Researcher: The surface this minibinder covers belongs to a DUF2285 domain-containing protein from Pseudomonadota. It runs from an N-terminal loop across a largely hydrophobic helical patch to a charged rim.

Target sequence: MQVPVELDPDVADEAPSGPTITAYDEQHYVTYMRLLDASRDEADWTEAARIILHRDPATEEARTRHCWESHLARAQWLSKGGYRWILEQAIRKGL

Starting binder, 68 residues: MSELEKELEEILNNMDFLMFVYNKIVKQYGEEGNLPYDMLEKMKKKYKKLEKKAIELLEKVIEERASQ

This is the structural model for those sequences.
Amino acid sequence: MQVPVELDPDVADEAPSGPTITAYDEQHYVTYMRLLDASRDEADWTEAARIILHRDPATEEARTRHCWESHLARAQWLSKGGYRWILEQAIRKGL
Amino acid sequence: MSELEKELEEILNNMDFLMFVYNKIVKQYGEEGNLPYDMLEKMKKKYKKLEKKAIELLEKVIEERASQ
């Protein structure tokens, strides 16, 4: 049973960094997609952090910057093929 | 791989990921009868923009290779 995706969840200070997709990742697919959109549109990371991550860089800049950087890096990793591993495993299980 | 080819690959990967998320939302929230139409429409518009960029980049890659 796959973890439900959330449309606008709160986030941890640091995204996962391991080689496999975690339950946290599955919960945050929409978050990751929105981060990729913001990055590609060259949006101000501070505005993206407020809107997508629910973090205010004005109050804790270093913590918020780390949150932004780790989640964007995770989204990029997922975009390059991480989600395909999960899709392939789901297909195999359905056989 | 040239920078144009890397950029094209990134756009294609982002399109694949966007489609994956779109389908997951439709399946999950469609079963609950609670589709987030505003978000889904924004995702469709974004996909079309990425597709247009991918076509433009592909044309440039073809021109780049033809000049080598």

How does the binder sit?

Modeller: Its first helix lays Phe17, Phe20 and Val21 on the patch around target Tyr29, Met33 and Tyr83, then reaches the loop at target Val5 and Leu7. Its second helix meets the rim of target Asp37, Arg40 and Asp41. All structures and effects on binding here are computed, not measured. Each trial mutates the best design so far and is compared with it.

Researcher: Should F17I with K24L go forward for affinity maturation?

Modeller: No, the pair is predicted to undermine binding severely. Binder Phe17 nestles among target Tyr29, Tyr32, Met33, Leu36, Leu78, Ser79 and Tyr83, whereas isoleucine reaches only Ser79 and Tyr83. Binder Leu24 keeps target Tyr29 but trades Val5 for Gln2. An underfilled pocket is a likely cause, though either mutation could contribute.

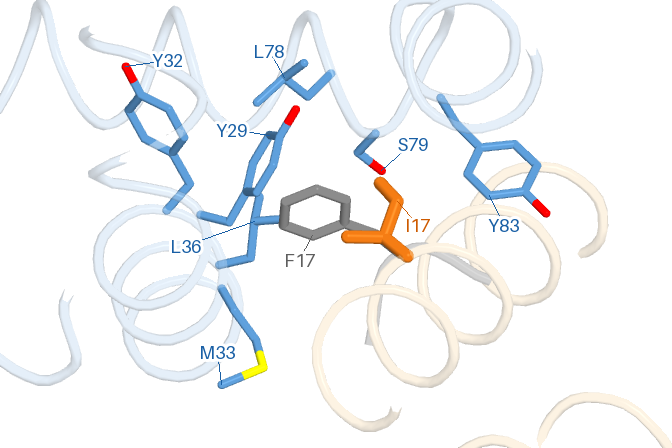
F17I among target residues including Tyr29, Met33, Ser79 and Tyr83, with the old side chain gray, the new one orange and the target's residues blue. Here and below, any dashes link polar atoms that lie close in one sampled model; the description keeps to bonds found in a majority of the models.

Researcher: Is combining F17W, K24L and M39I a neutral change?

Modeller: No, it is predicted to be highly detrimental. Tryptophan keeps most of the pocket contacts but loses target Tyr83. Binder Leu24 again gives up target Val5, and Ile39, on the second helix, loses target Val30. The larger ring may fit poorly, but K24L is shared with the previous trial and could also be responsible.

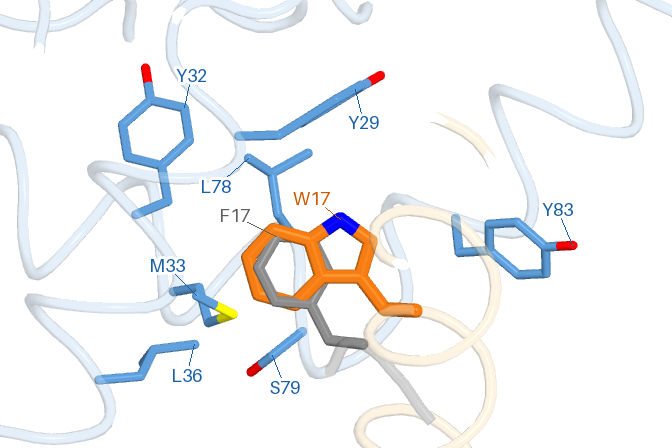
F17W among target residues including Tyr32, Met33, Leu78 and Tyr83.

Researcher: Would you expect I25K with Y29M to help the binder engage?

Modeller: No, I would expect them to hinder it greatly. Binder Ile25 rests on target Leu7 and Val30, while binder Tyr29 touches target Leu7 and hydrogen-bonds to the Val5 backbone. The variant cannot be placed reliably, so its contacts are unknown. A charge facing those nonpolar residues is plausibly costly.

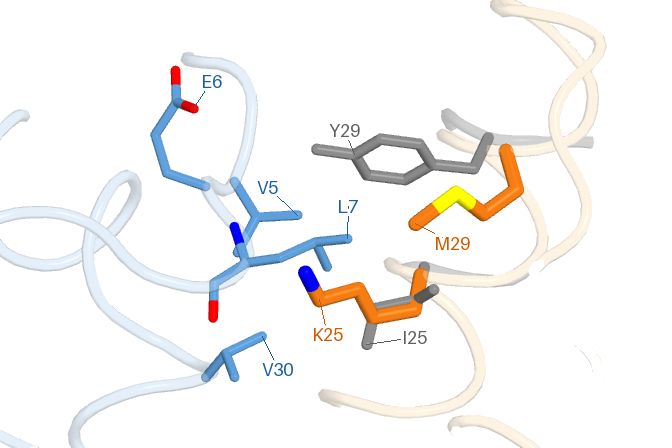
I25K and Y29M laid onto the earlier design's pose, beside target Val5, Glu6, Leu7 and Val30.

Researcher: Does F20H with L50E improve or worsen predicted binding?

Modeller: It worsens it sharply. Binder Phe20 touches target Tyr29 and Tyr83, but the smaller, more polar histidine keeps only Tyr29. Binder Leu50 lies against target Arg40, and glutamate there finds no lasting partner despite its complementary charge. Both losses of packing may matter.

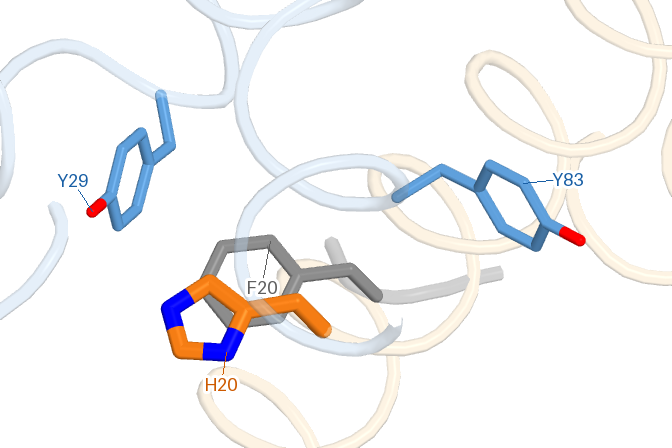
F20H beside target Tyr29 and Tyr83.

Researcher: Is the variant with N14H and K53E an improvement?

Modeller: Yes, a predicted improvement, and both mutations carry forward. Binder Asn14 hydrogen-bonds to target Ser79; histidine instead lies against target Leu36, Asp37 and Arg40, hydrogen-bonding to Asp37. Binder Lys53 has no stable partner, while glutamate forms a salt bridge with target Arg40. Both seem to suit the rim, and their contributions cannot be separated.

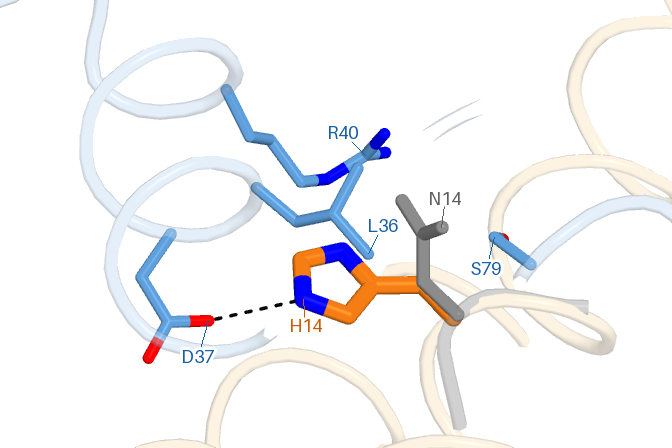
N14H with target Leu36, Asp37, Arg40 and Ser79.

Researcher: Does I25L make the binder stickier?

Modeller: No, it is modelled as about equally sticky, so Ile25 stays. Leucine keeps target Leu7 and Val30 and adds Val5, but binder Tyr29 loses its hydrogen bond to that loop and binder Leu50 eases off target Arg40. The gain and losses may cancel.

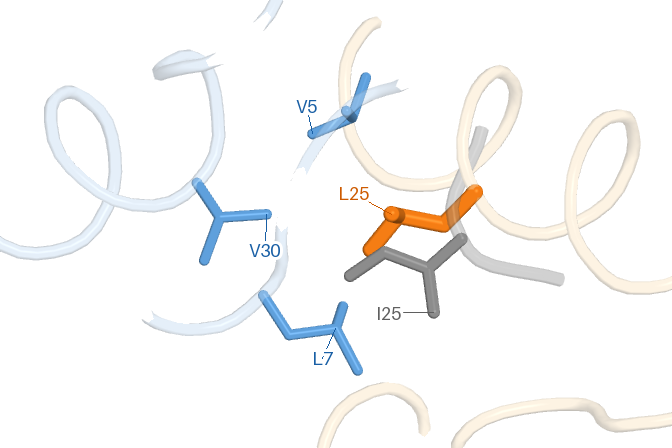
I25L beside target Val5, Leu7 and Val30.

Researcher: Should K46R go forward?

Modeller: Yes, it is predicted to boost binding and joins the best design so far. Before the mutation, binder Lys46 rests on target Asp37 but now forms a salt bridge only with Asp41. Arginine pairs with both aspartates, probably because its broad guanidinium group can span them. As the sole mutation, it earns the credit.

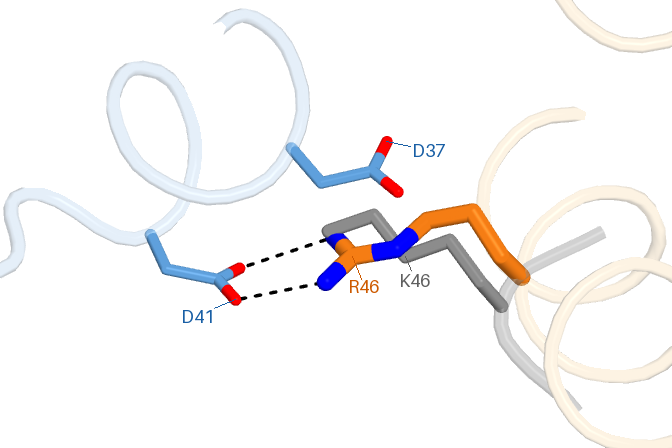
K46R with target Asp37 and Asp41.

Researcher: Are V21I, Q28I and R46I neutral together?

Modeller: No, they are computed to be detrimental. Binder Val21 touches target Tyr29, Val30 and Met33, while the bulkier isoleucine keeps only Tyr29. Binder Ile28 still meets target Pro4 and Val5 but cannot make glutamine's hydrogen bond to the Val5 backbone. Binder Ile46 forfeits the salt bridges. Any of these could explain the decline.

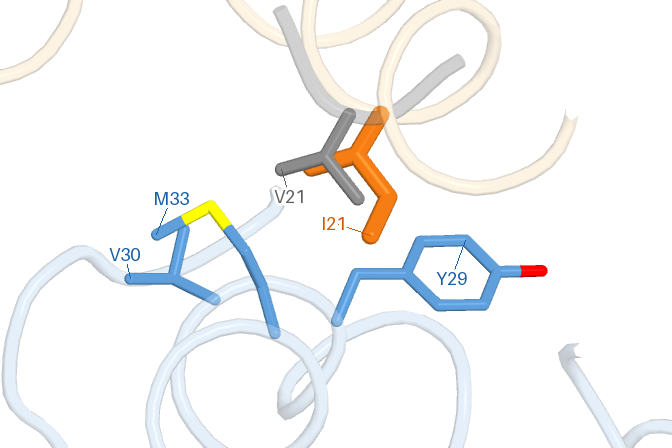
V21I beside target Tyr29, Val30 and Met33.

Researcher: Would you expect I11Q, V21I and R46A to help?

Modeller: No, they are expected to hinder engagement. Binder position 11 only grazes target Arg40 either way, and binder Ile21 loses target Val30. Alanine at 46 is too short to reach the target aspartates, and binder His14 also lets go of target Asp37 and Arg40. New contacts with target Lys80 apparently don't compensate.

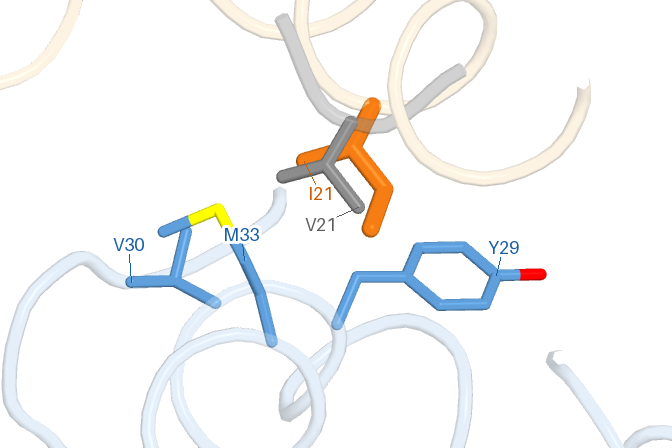
V21I with target Tyr29, Val30 and Met33 around it.

Researcher: Do D16G, L18Y and R46K improve or worsen binding?

Modeller: They worsen it in the prediction. Glycine at binder position 16 loses a backbone hydrogen bond with target Tyr83 and may loosen the helix. Binder Tyr18 gains firmer contact with target Met33 and a hydrogen bond to Asp37, but binder Lys46 drops the salt bridge to that aspartate. Undoing K46R probably accounts for part of the cost.

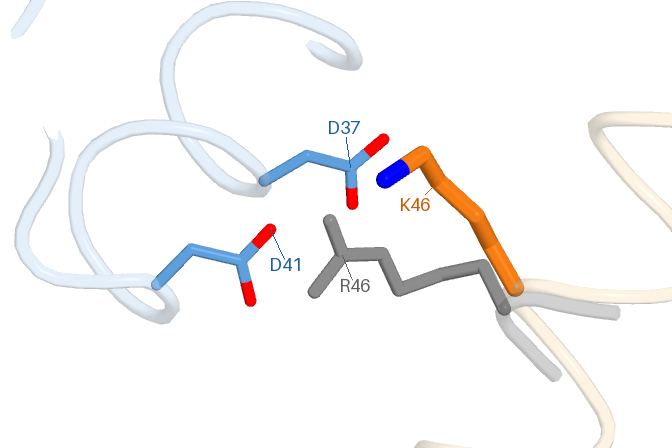
R46K beside target Asp37 and Asp41.

Researcher: Is the variant with L18I, M39L and L57V an improvement over the best design so far?

Modeller: Yes, it is predicted to be, and all three are kept. Binder Ile18 settles against target Met33, which leucine only brushed. Binder Leu39 touches target Leu7 and Val30 more lightly than methionine did, and position 57 has no lasting contact either way. Elsewhere, binder Glu7 gains a salt bridge with target Arg40. These mixed changes don't single out a cause.

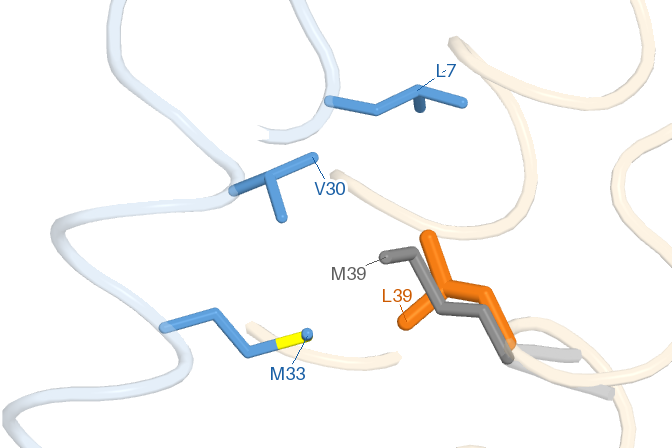
M39L near target Leu7, Val30 and Met33.

Researcher: Do E7P and K24F make the binder stickier?

Modeller: No, it is modelled as far less sticky. Proline removes binder Glu7's salt bridge with target Arg40 and may distort the first helix. Binder Phe24 keeps target Tyr29 but loses Val5, as leucine did at that position.

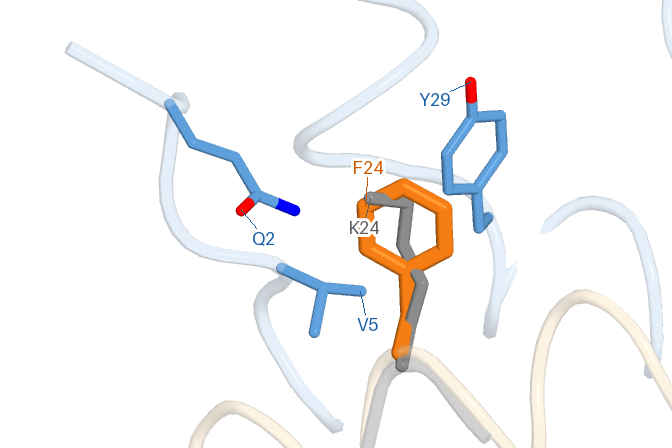
K24F with target Gln2, Val5 and Tyr29.

Researcher: Should F17Y, L39Y and M43K be taken forward?

Modeller: No, they are predicted to undermine binding badly. Binder Tyr17 hydrogen-bonds to the backbone of target Tyr29 but loses target Leu78 and Tyr83. Binder Tyr39 rests on target Leu7 and Met33, and binder Lys43 keeps target Met33 while pairing with Asp37. Despite those gains, the added hydroxyl may shift the ring unfavorably, though this trial doesn't isolate it.

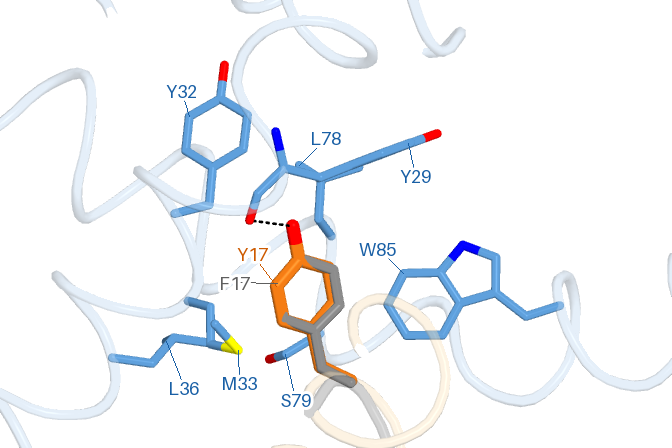
F17Y among target residues including Tyr29, Met33, Leu78 and Trp85.

Researcher: Is the set H14M, K24R and L50V neutral?

Modeller: No, its computed effect is strongly detrimental. Binder Met14 keeps target Leu36 but loses histidine's packing and hydrogen bond with Asp37. Binder Arg24 leaves target Val5 and Tyr29 for Gln2. Binder position 50 skims target Arg40 as before, while binder Glu7 loses its salt bridge there. The damage may be spread between rim and loop.

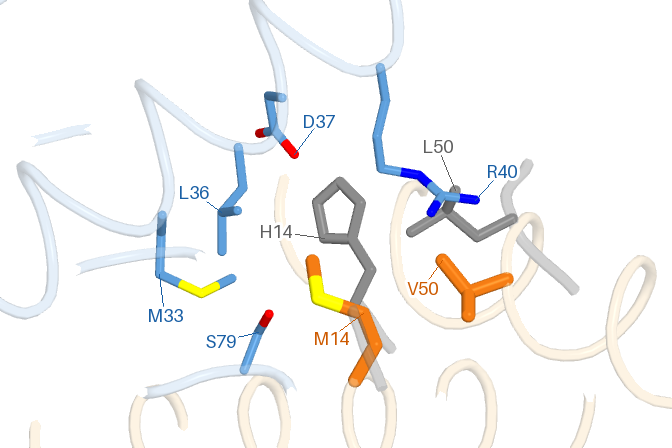
H14M and L50V with target residues including Leu36, Asp37 and Arg40.

Researcher: Would you expect I11K, M43R and K49M to aid engagement?

Modeller: No, I would expect them to hinder it. Binder Ile11 now leans on target Arg40, and lysine puts a like charge beside it. Binder Arg43 adds a salt bridge with target Asp37 and binder Met49 reaches target Arg40, but the binder's Glu7 salt bridge and His14 hydrogen bond disappear. Repulsion, and competition for Asp37, are plausible reasons.

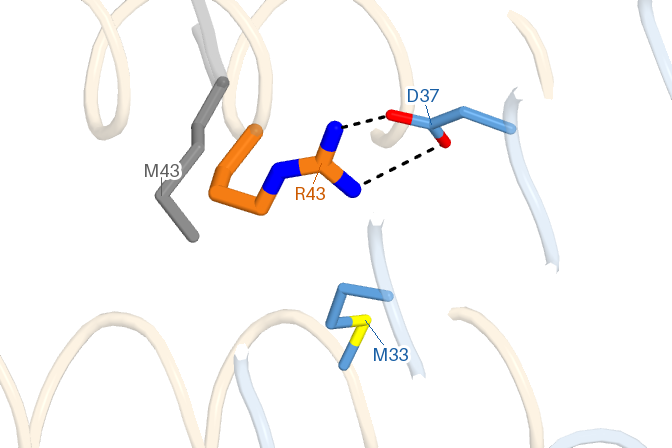
M43R beside target Met33 and Asp37.

Researcher: Can you tell me whether R46H with E53Y improves or worsens binding?

Modeller: The pair worsens predicted binding. Binder His46 hydrogen-bonds to target Asp37 but lacks arginine's salt bridges, and binder Tyr53 hardly reaches target Arg40, the partner of the old glutamate. Largely uncharged rings seem poor substitutes for complementary charges here.

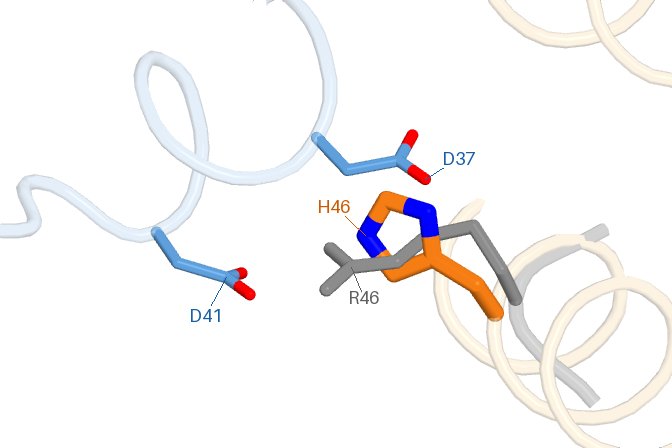
R46H with target Asp37 and Asp41.

Researcher: Is the variant with E7D and V21R an improvement?

Modeller: No, it is predicted to be a large step backward. No trustworthy pose emerges, so only the old contacts offer clues. Arginine would bring bulk and charge where binder Val21 fits against target Tyr29, Val30 and Met33. Aspartate at binder position 7 might also fall short of target Arg40.

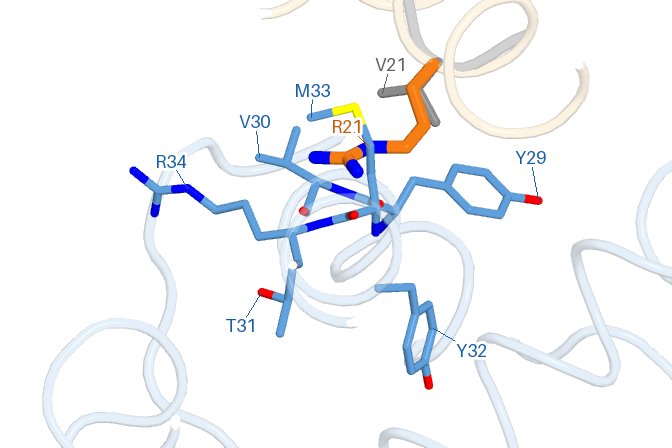
V21R laid onto the earlier design's pose, near target residues including Tyr29, Val30, Met33 and Arg34.

Researcher: Do N13L, D16H and Y29M make the binder stickier?

Modeller: No, it is modelled as about equally sticky, and none is kept. Binder position 13 moves from target Ser79 to Lys80 and Tyr83. Binder His16 exchanges a salt bridge with target Arg84 for contact with Tyr83. Binder Met29 keeps target Leu7 without the hydrogen bond to Val5. Added packing may offset the lost polar contacts. Tolerance of Y29M here also suggests that I25K was the main problem in their shared trial.

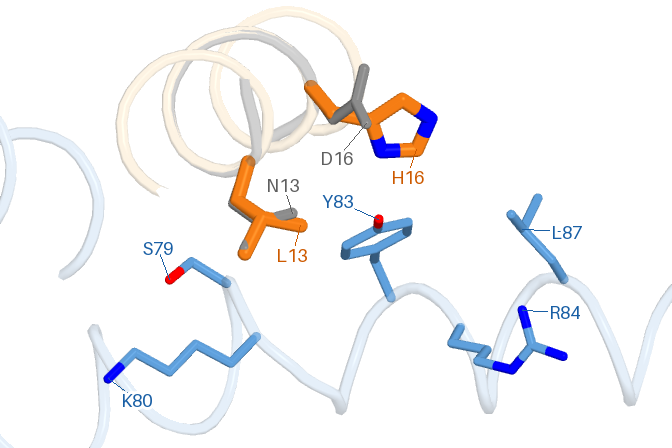
D16H and N13L with target residues including Ser79, Lys80, Tyr83 and Arg84.

Researcher: Which design comes out best overall?

Modeller: The one carrying N14H, L18I, M39L, K46R, K53E and L57V. It is predicted to bind far better than the start, with a confidently modelled interface.

Final sequence: MSELEKELEEILNHMDFIMFVYNKIVKQYGEEGNLPYDLLEKMKKRYKKLEKEAIEVLEKVIEERASQ

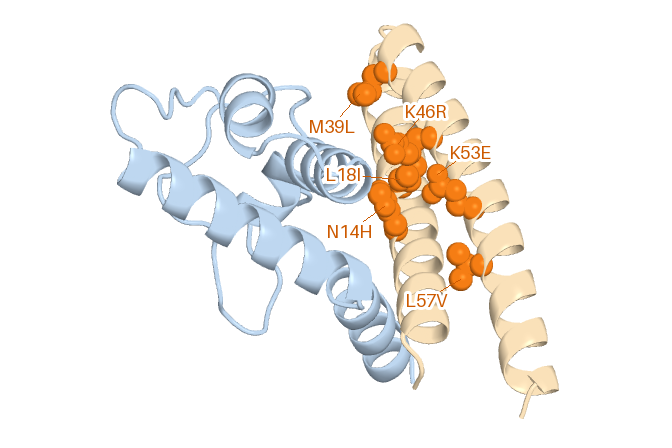
The whole final complex, with the target pale blue, the binder pale orange and side chains that differ from the start as orange spheres.

Researcher: What does this target want from a binder?

Modeller: The predictions favor a closely fitted nonpolar center: binder Phe17 in the pocket, Phe20 against target Tyr29 and Tyr83, a compact Val21, and Ile18 and Met43 on target Met33. Toward the loop, they favor isoleucine or leucine at binder position 25, with Lys24 reaching target Val5 and Tyr29, and binder Gln28 hydrogen-bonding to the loop's backbone.

At the rim, they favor complementary polar groups: binder Arg46 spanning target Asp37 and Asp41, binder His14 hydrogen-bonding to target Asp37, and binder Glu7 and Glu53 pairing with target Arg40. Binder positions 13, 16 and 29 look more tolerant.

They disfavor replacing binder Phe17 or Lys24, charging positions 21 or 25, putting a positive charge beside target Arg40, and giving up the rim's salt bridges. The case for binder Arg46 is the most direct, since most other preferences are inferred from mutations made together.